# Fitting an antibody to a DUF2577 domain-containing protein

This site mixes exposed hydrophobic side chains with charges and backbone groups on strands and loops. A binder must cover the greasy parts while replacing the hydrogen bonds that polar groups lose to water. Our binder is an antibody Fv, and the target is a DUF2577 domain-containing protein. All structures and binding effects here are calculated and would need testing by experiment.

Target sequence: MAKNITEIIREICERSMPNIVTGVVSEVAPLRIMLVDDMNIQLSAQSLIVPSDRLPFKIGEQLYLLAVNRNKIYYILDRV

Starting design: VH: QVQLVQSGAEVKKPGASVKVSCKASGYTFEEGLISWVRQAPGQGLEWMGWILPSVGKPNYAQKLQGRVTMTTDTSTSTAYMELRSLRSDDTAVYYCARLETVEGRSRELWGRGTLVTVSS VL: DIQMTQSPSSVSASVGDRVTITCRASQGIDTALAWYQQKPGKAPKLLIYAADRLQSGVPSRFSGSGSGTDFTLTISSLQPEDFATYYCQQRYDTPYTFGGGTKVEIK

Predicted starting complex, target first:
């Protein structure tokens, strides 16, 4: 069945909304973070907003990330 | 000092599977990541994939996707790499390597390697 | 896949010489480059990560430089124990490919 306009609008809004996801630190110098729910997605300095008061991180640490700008920019919120 | 202890050499026939183990003695196992790299005789290094024990999720080289499985057992501090449907060109030394953080810096240590020979 | 091209493939040098090995990536990899040393019959040993950071316990005669696509490993004063094959590896995007290696021979 073809999608109705309400389903289309919902999908557009959901893709645009901020979302909290979990990342895991894969490297510390330079900082690299992988998304726990999709380990093919690697985040580097260009995609990360890193709060200085949470440094330093360790490999294997899990982080709460706020994904914004249609999953193009990730704010590190805190350690899990 | 601390080291990675790999399982012993294996001889396999084409079509079989092999499972290599890598025990990370002397470490907090979940505070690092395990990479697998192989080296055919007289050849260079080939990255196979990695796994993060803290989340138990791997990332594989695309050319090996579907034939390789990497797992960890936190209770024994051991990582495993299984390669299925073996071919003669899978003959290589298989290394595990651990990347970890020490005092804000990266440190990487390697196992001694496991020779896997695939011959008919 | 990101291709890593090392040069030269081999070099002969005397103790005390300055040796430079280069590695070129087929696309920009920022500073996500590592250098390894491997002696015959042994596992590789990480020397440099993040293009220019020394691994703990590595002698200061080893240094790395570069960003983007062009990288160098320099041994400022070659020692007899530096006989080995050296590999670069990019860590920018999977698969984390290695260069073809450079064999350093001591005369």

H: and L: mark the heavy and light chains, each numbered sequentially; unprefixed residues belong to the target. Initially, CDR-H2 covers V24, M34, V36 and M39, CDR-H3 meets V28, K58 and I59, and CDR-L3 hydrogen-bonds to Q42. Each step is made from, and compared with, the best design so far.

## Step 1: H:L33->I and H:G104->L

This pair is predicted to impair binding greatly. Originally, H:L33 in CDR-H1 rests against S26, and H:G104 in CDR-H3 grazes V28. The variant has no reliable pose, so crowding from the shifted branch or added bulk is only a possibility.

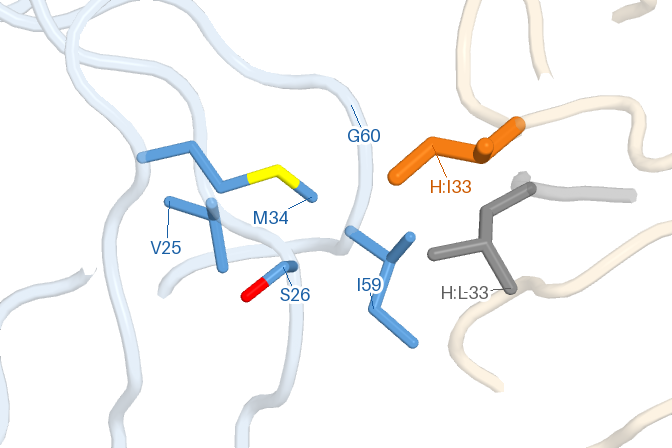
H:L33->I near S26, M34 and I59, with the old side chain gray, the new one orange and target residues blue. Throughout, dashed lines are the polar contacts of just the one model drawn; the text follows the consensus of the predictions, so the two can differ.

## Step 2: H:R105->D and L:R91->N

The calculation disfavors these mutations. H:R105 only brushes V28, and L:R91 in CDR-L3 lies loosely against E27 and R32. Losing positive charge near acidic E27 might matter, but the variant cannot be placed confidently.

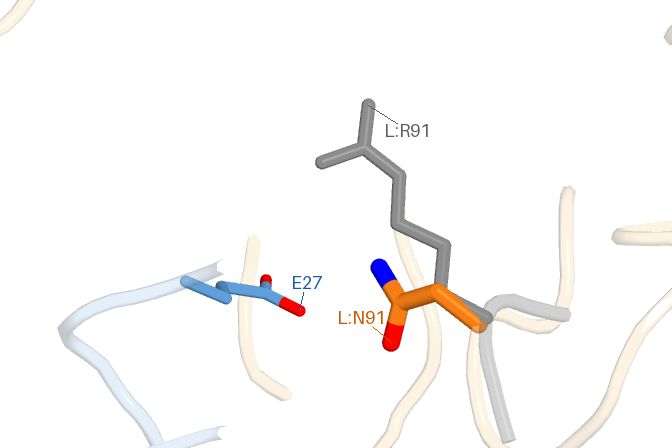
L:R91->N near E27, overlaid on the earlier pose.

## Step 3: H:N59->Y and H:T101->K

A much weaker binder is expected. H:N59 in CDR-H2 skims M39 and N40, while H:T101 in CDR-H3 packs against V28 and K58 and hydrogen-bonds to the I59 backbone. Lysine could repel K58, though the new pose is too uncertain to tell.

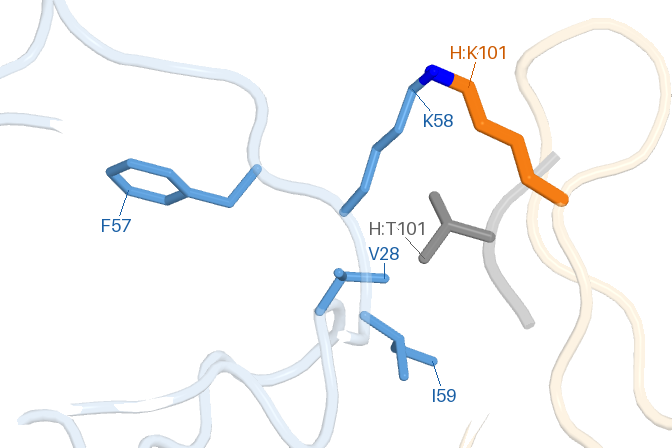
H:T101->K near V28, K58 and I59, overlaid on the earlier pose.

## Step 4: H:K57->H and H:N59->S

These CDR-H2 mutations are predicted to impair binding. H:K57 lies against V36 and M39 and hydrogen-bonds to the V36 backbone. Histidine may lack that reach, and serine shortens position 59 too. No dependable pose emerges.

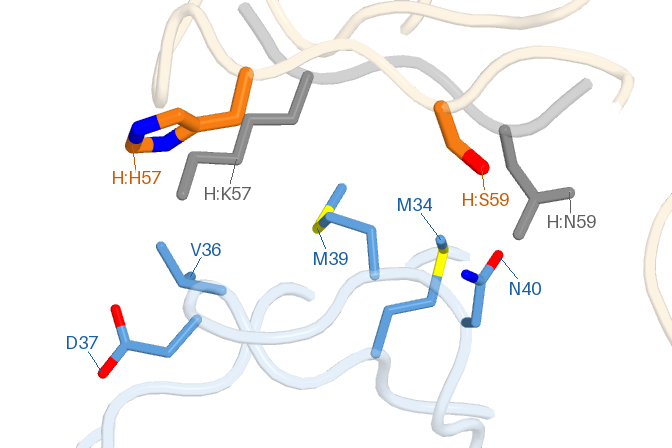
H:K57->H and H:N59->S near V36, M39 and N40.

## Step 5: H:T101->F and L:R91->G

This combination is strongly disfavored by the calculation. Phenylalanine replaces the small, hydroxyl-bearing residue beside I59 with a bulky ring, while glycine removes the side chain near E27. With the pose unresolved, either could be responsible.

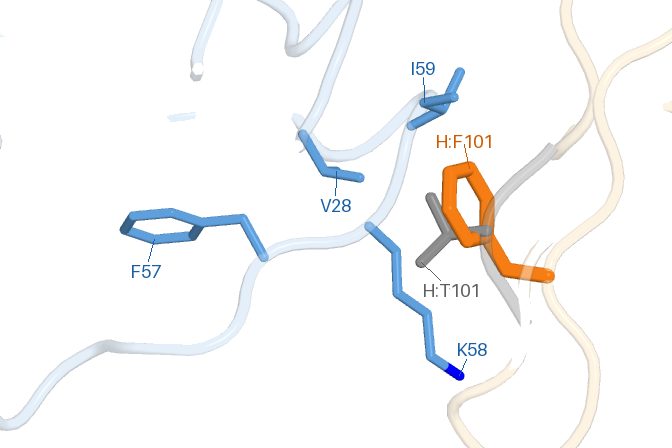
H:T101->F near V28, K58 and I59, overlaid on the earlier pose.

## Step 6: L:Y49->F and L:Y92->Q

Predicted binding is essentially unchanged. Framework position L:49 grazes A29 with or without its hydroxyl. L:92 in CDR-L3 keeps its hydrogen bond to Q42, which uses the binder's backbone and so need not depend on tyrosine.

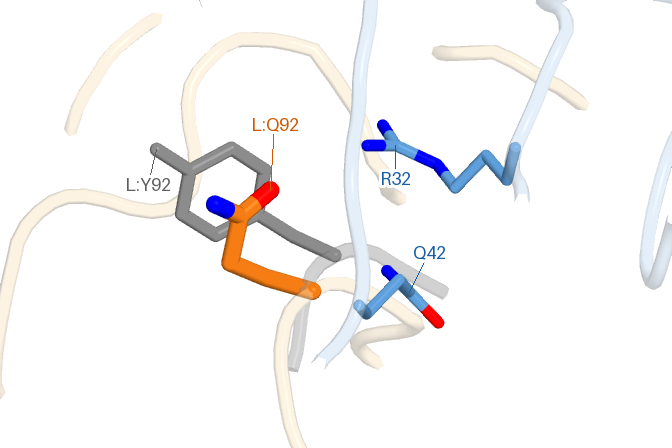
L:Y92->Q near R32 and Q42.

## Step 7: H:E31->K and L:Y49->G

The variant is expected to be a far weaker binder. H:E31 in CDR-H1 lightly touches K58 and I59, so reversing its charge could create repulsion. Removing the L:49 ring might also loosen neighboring loops. There is no trustworthy pose to distinguish these ideas.

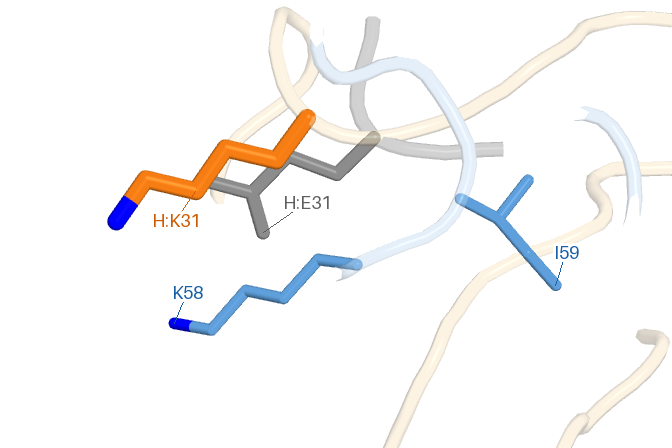
H:E31->K near K58 and I59.

## Step 8: H:L52->F and L:Y92->D

Together these are predicted to improve binding. In CDR-H2, leucine packs only against V24, whereas phenylalanine also reaches S26, M34, M39 and G60. L:D92 retains the Q42 bond and adds a salt bridge to R32, as does the unmutated L:D30. H:G32 gains a backbone bond to I59, although some packing elsewhere is lost. Broader hydrophobic cover and charge pairing are both plausible contributors, and both mutations are carried forward.

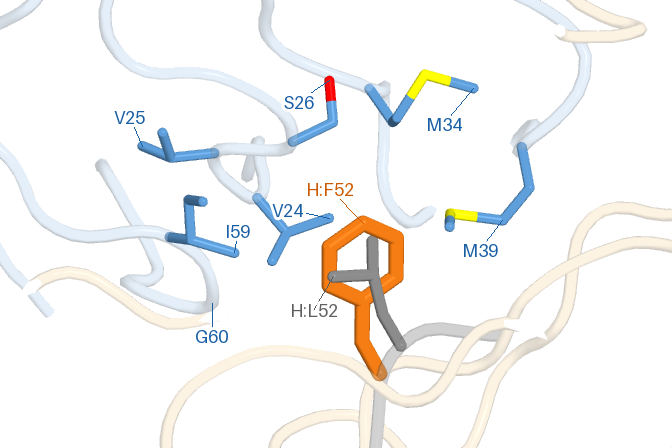
H:L52->F near V24, S26, M34, M39 and G60.

## Step 9: H:F52->H and L:D92->G

The calculation heavily disfavors this pair. Histidine puts a polar ring where phenylalanine covers valine and methionines, and glycine cannot form the R32 salt bridge. Both losses could matter, but the resulting pose is uncertain.

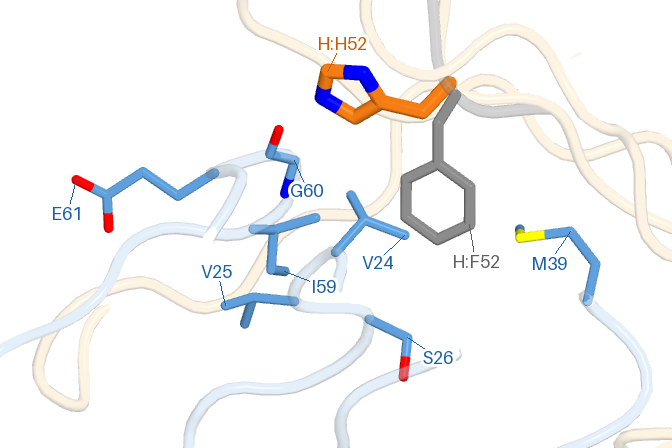
H:F52->H near V24, S26 and M39, overlaid on the earlier pose.

## Step 10: H:K57->E and L:D30->E

A weaker binder is expected. H:E57 still touches M39 but loses both the packing and the backbone bond at V36; a carboxylate cannot donate a hydrogen bond as lysine does. L:E30 in CDR-L1 preserves the R32 salt bridge, making the heavy-chain mutation the likelier cause.

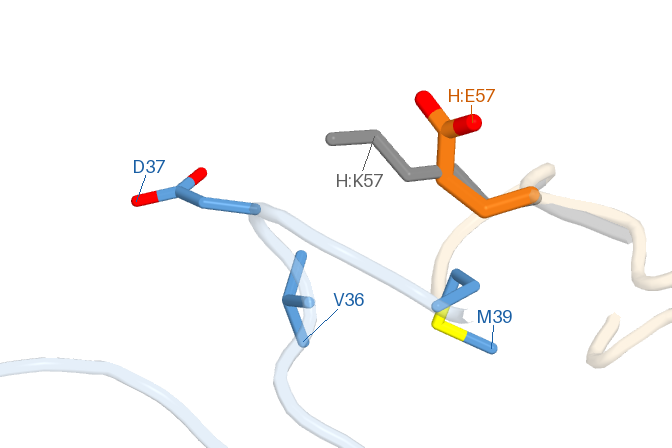
H:K57->E near V36, D37 and M39.

## Step 11: H:P58->A and H:L99->N

The calculation favors these mutations, and both are kept. H:58 in CDR-H2 only grazes M39, and H:99 in CDR-H3 only grazes I59, before and after. H:L33 regains packing on S26, while H:K57 loses packing on V36 and L:D30 loses its salt bridge. These contacts do not explain the gain.

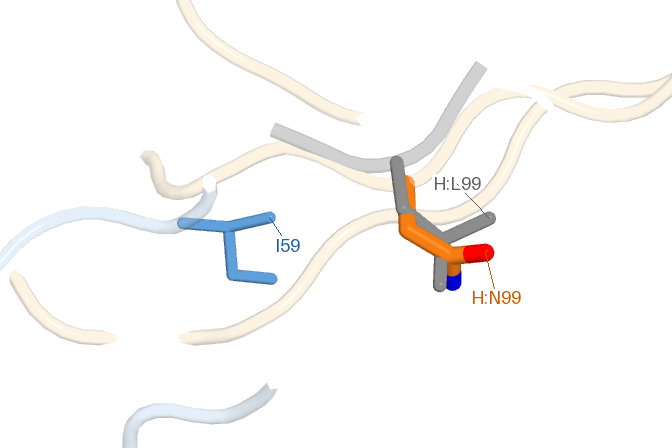
H:L99->N near I59.

## Step 12: H:G32->W and H:T101->G

Binding is predicted to be severely impaired. H:G32 in CDR-H1 sits by I59 and G60, but tryptophan finds no stable target contact. H:G101 bonds to I59 backbone to backbone, yet loses threonine's packing against K58. Poorly accommodated bulk and lost packing may both contribute.

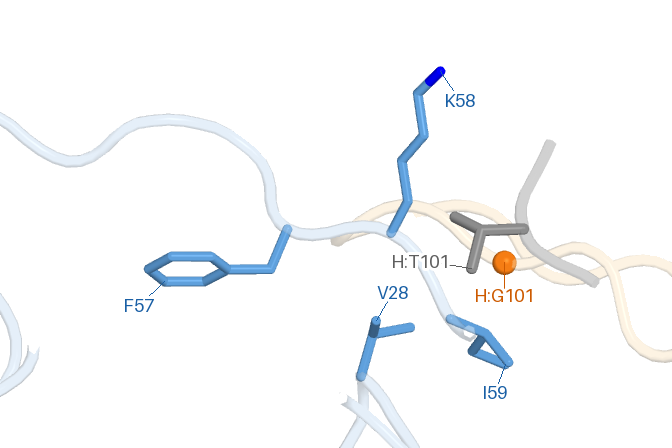
H:T101->G near K58 and I59.

## Step 13: L:A32->Y and L:R91->Q

The calculation is roughly neutral, so neither mutation is kept. Alanine in CDR-L1 hardly reaches R32, whereas tyrosine packs against P30, R32 and S44 and hydrogen-bonds to S44. L:Q91 bonds to R32 through its own backbone. Extra contacts need not bring a predicted gain, and arginine is evidently replaceable here.

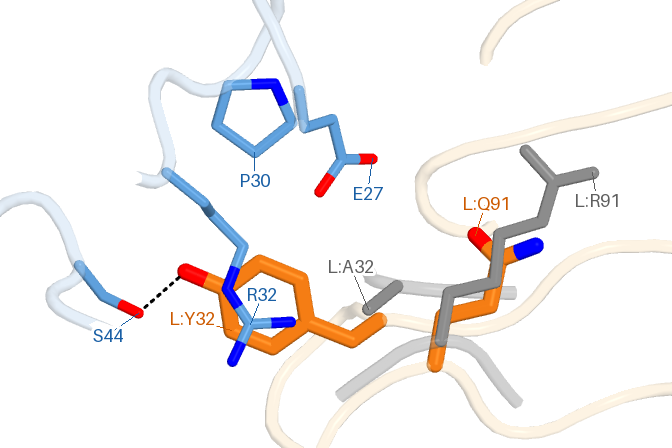
L:A32->Y and L:R91->Q near E27, P30, R32 and S44.

## Step 14: H:G32->E and H:F52->L

This design is expected to bind much more weakly. H:E32 gains a salt bridge to K58, but H:L52 packs only against V24 and Q62, giving up S26 and both methionines. H:S54 also loses its bond to the G60 backbone. The new charge pair apparently cannot offset the disruption.

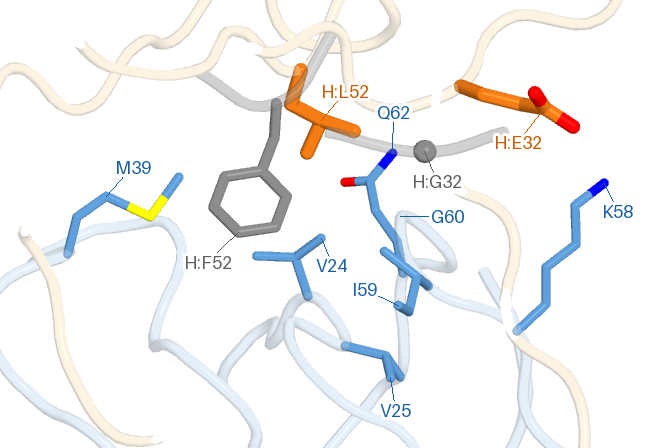
H:G32->E and H:F52->L near V24, M39, K58 and G60.

## Step 15: H:L33->S and H:S106->E

These mutations are predicted to improve binding and are carried forward. H:S33 gives up leucine's packing against S26 and I59, retaining only a light touch on I59. In CDR-H3, a loosely contacting serine becomes a glutamate near like-charged E27. Neither change explains the gain locally. However, H:V55 gains packing on V24, and the backbones of L:D92 and L:T94 gain bonds to R32 and Q42, respectively, suggesting that the Fv settles differently.

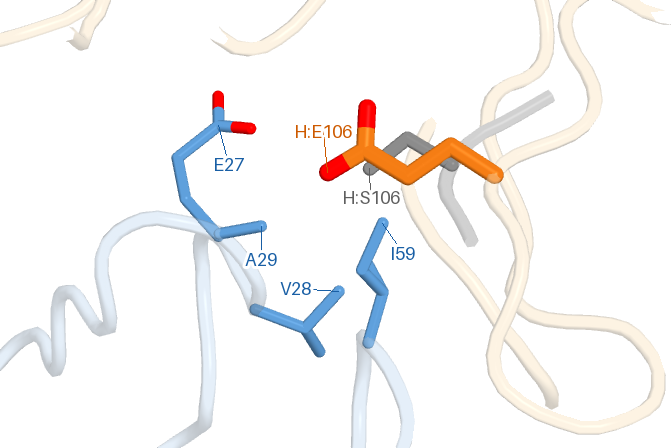
H:S106->E near E27, V28 and I59.

## Step 16: H:N59->I and L:D92->Y

A large impairment of binding is predicted. By now H:N59 packs against M34 and hydrogen-bonds to the M39 backbone; isoleucine touches both methionines but loses the bond. L:Y92 keeps its backbone bond to R32 without the salt bridge. Losing these polar interactions probably matters, though packing at I59, P30 and A29 also disappears.

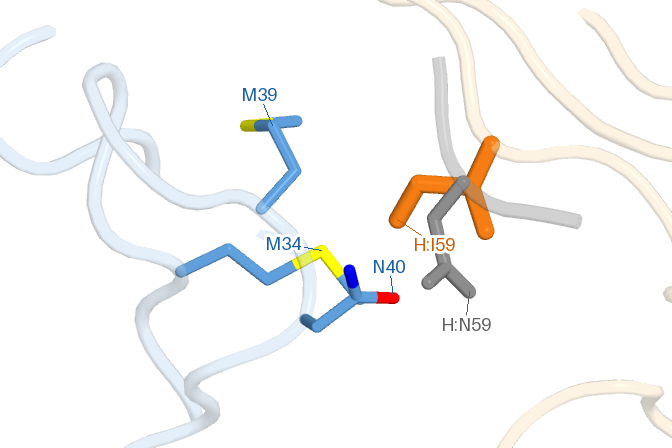
H:N59->I near M34, M39 and N40.

## Step 17: H:V55->F and L:D93->Q

The calculation disfavors this pair. H:F55 in CDR-H2 meets the same V24, V36 and Q62 as valine, and L:93 still just brushes Q42. H:K57 gains a salt bridge to D37 and shifts its packing from M39 to V36, while H:F52 loses M34. The larger ring may displace its neighbors.

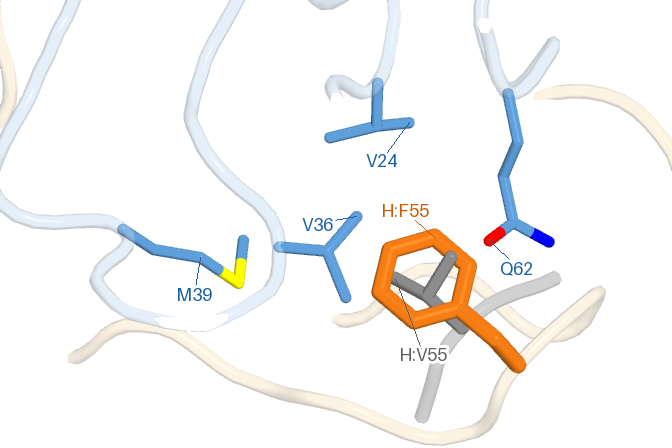
H:V55->F near V24, V36 and Q62.

## What this target wants from a binder

The best design overall comes from step 15 and is expected to be a much stronger binder than the start, with a confidently modelled interface. It carries H:L33->S, H:L52->F, H:P58->A, H:L99->N, H:S106->E and L:Y92->D.

Final design: VH: QVQLVQSGAEVKKPGASVKVSCKASGYTFEEGSISWVRQAPGQGLEWMGWIFPSVGKANYAQKLQGRVTMTTDTSTSTAYMELRSLRSDDTAVYYCARNETVEGRERELWGRGTLVTVSS VL: DIQMTQSPSSVSASVGDRVTITCRASQGIDTALAWYQQKPGKAPKLLIYAADRLQSGVPSRFSGSGSGTDFTLTISSLQPEDFATYYCQQRDDTPYTFGGGTKVEIK

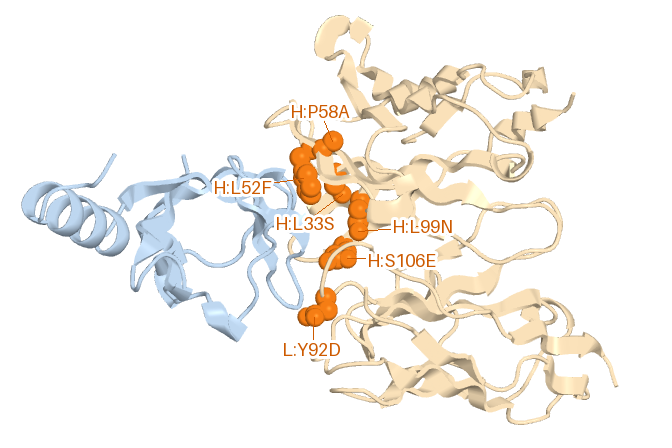
The final complex, with the target pale blue, the binder pale orange and side chains that differ from the start as orange spheres.

Because mutations come in pairs, individual preferences remain inferences. The predictions favor hydrophobic cover from CDR-H2: H:F52 across V24, M34 and M39, flanked by H:W50 and compact H:V55. Around that core, they favor hydrogen bonds to the target's backbone, from H:S54 to G60, H:K57 to V36, H:N59 to M39, and H:G32 and H:T101 to I59. On the light chain, they favor acidic L:D92 opposite R32, with L:Y96 bonding to E27 and Q42.

The predictions argue against enlarging H:G32 or H:V55, putting a smaller or more polar residue in place of H:F52, removing the L:D92 charge, or replacing H:K57, H:N59 or H:T101 with the residues tried. They favor preserving this combination of close packing and backbone bonds over simply adding contacts.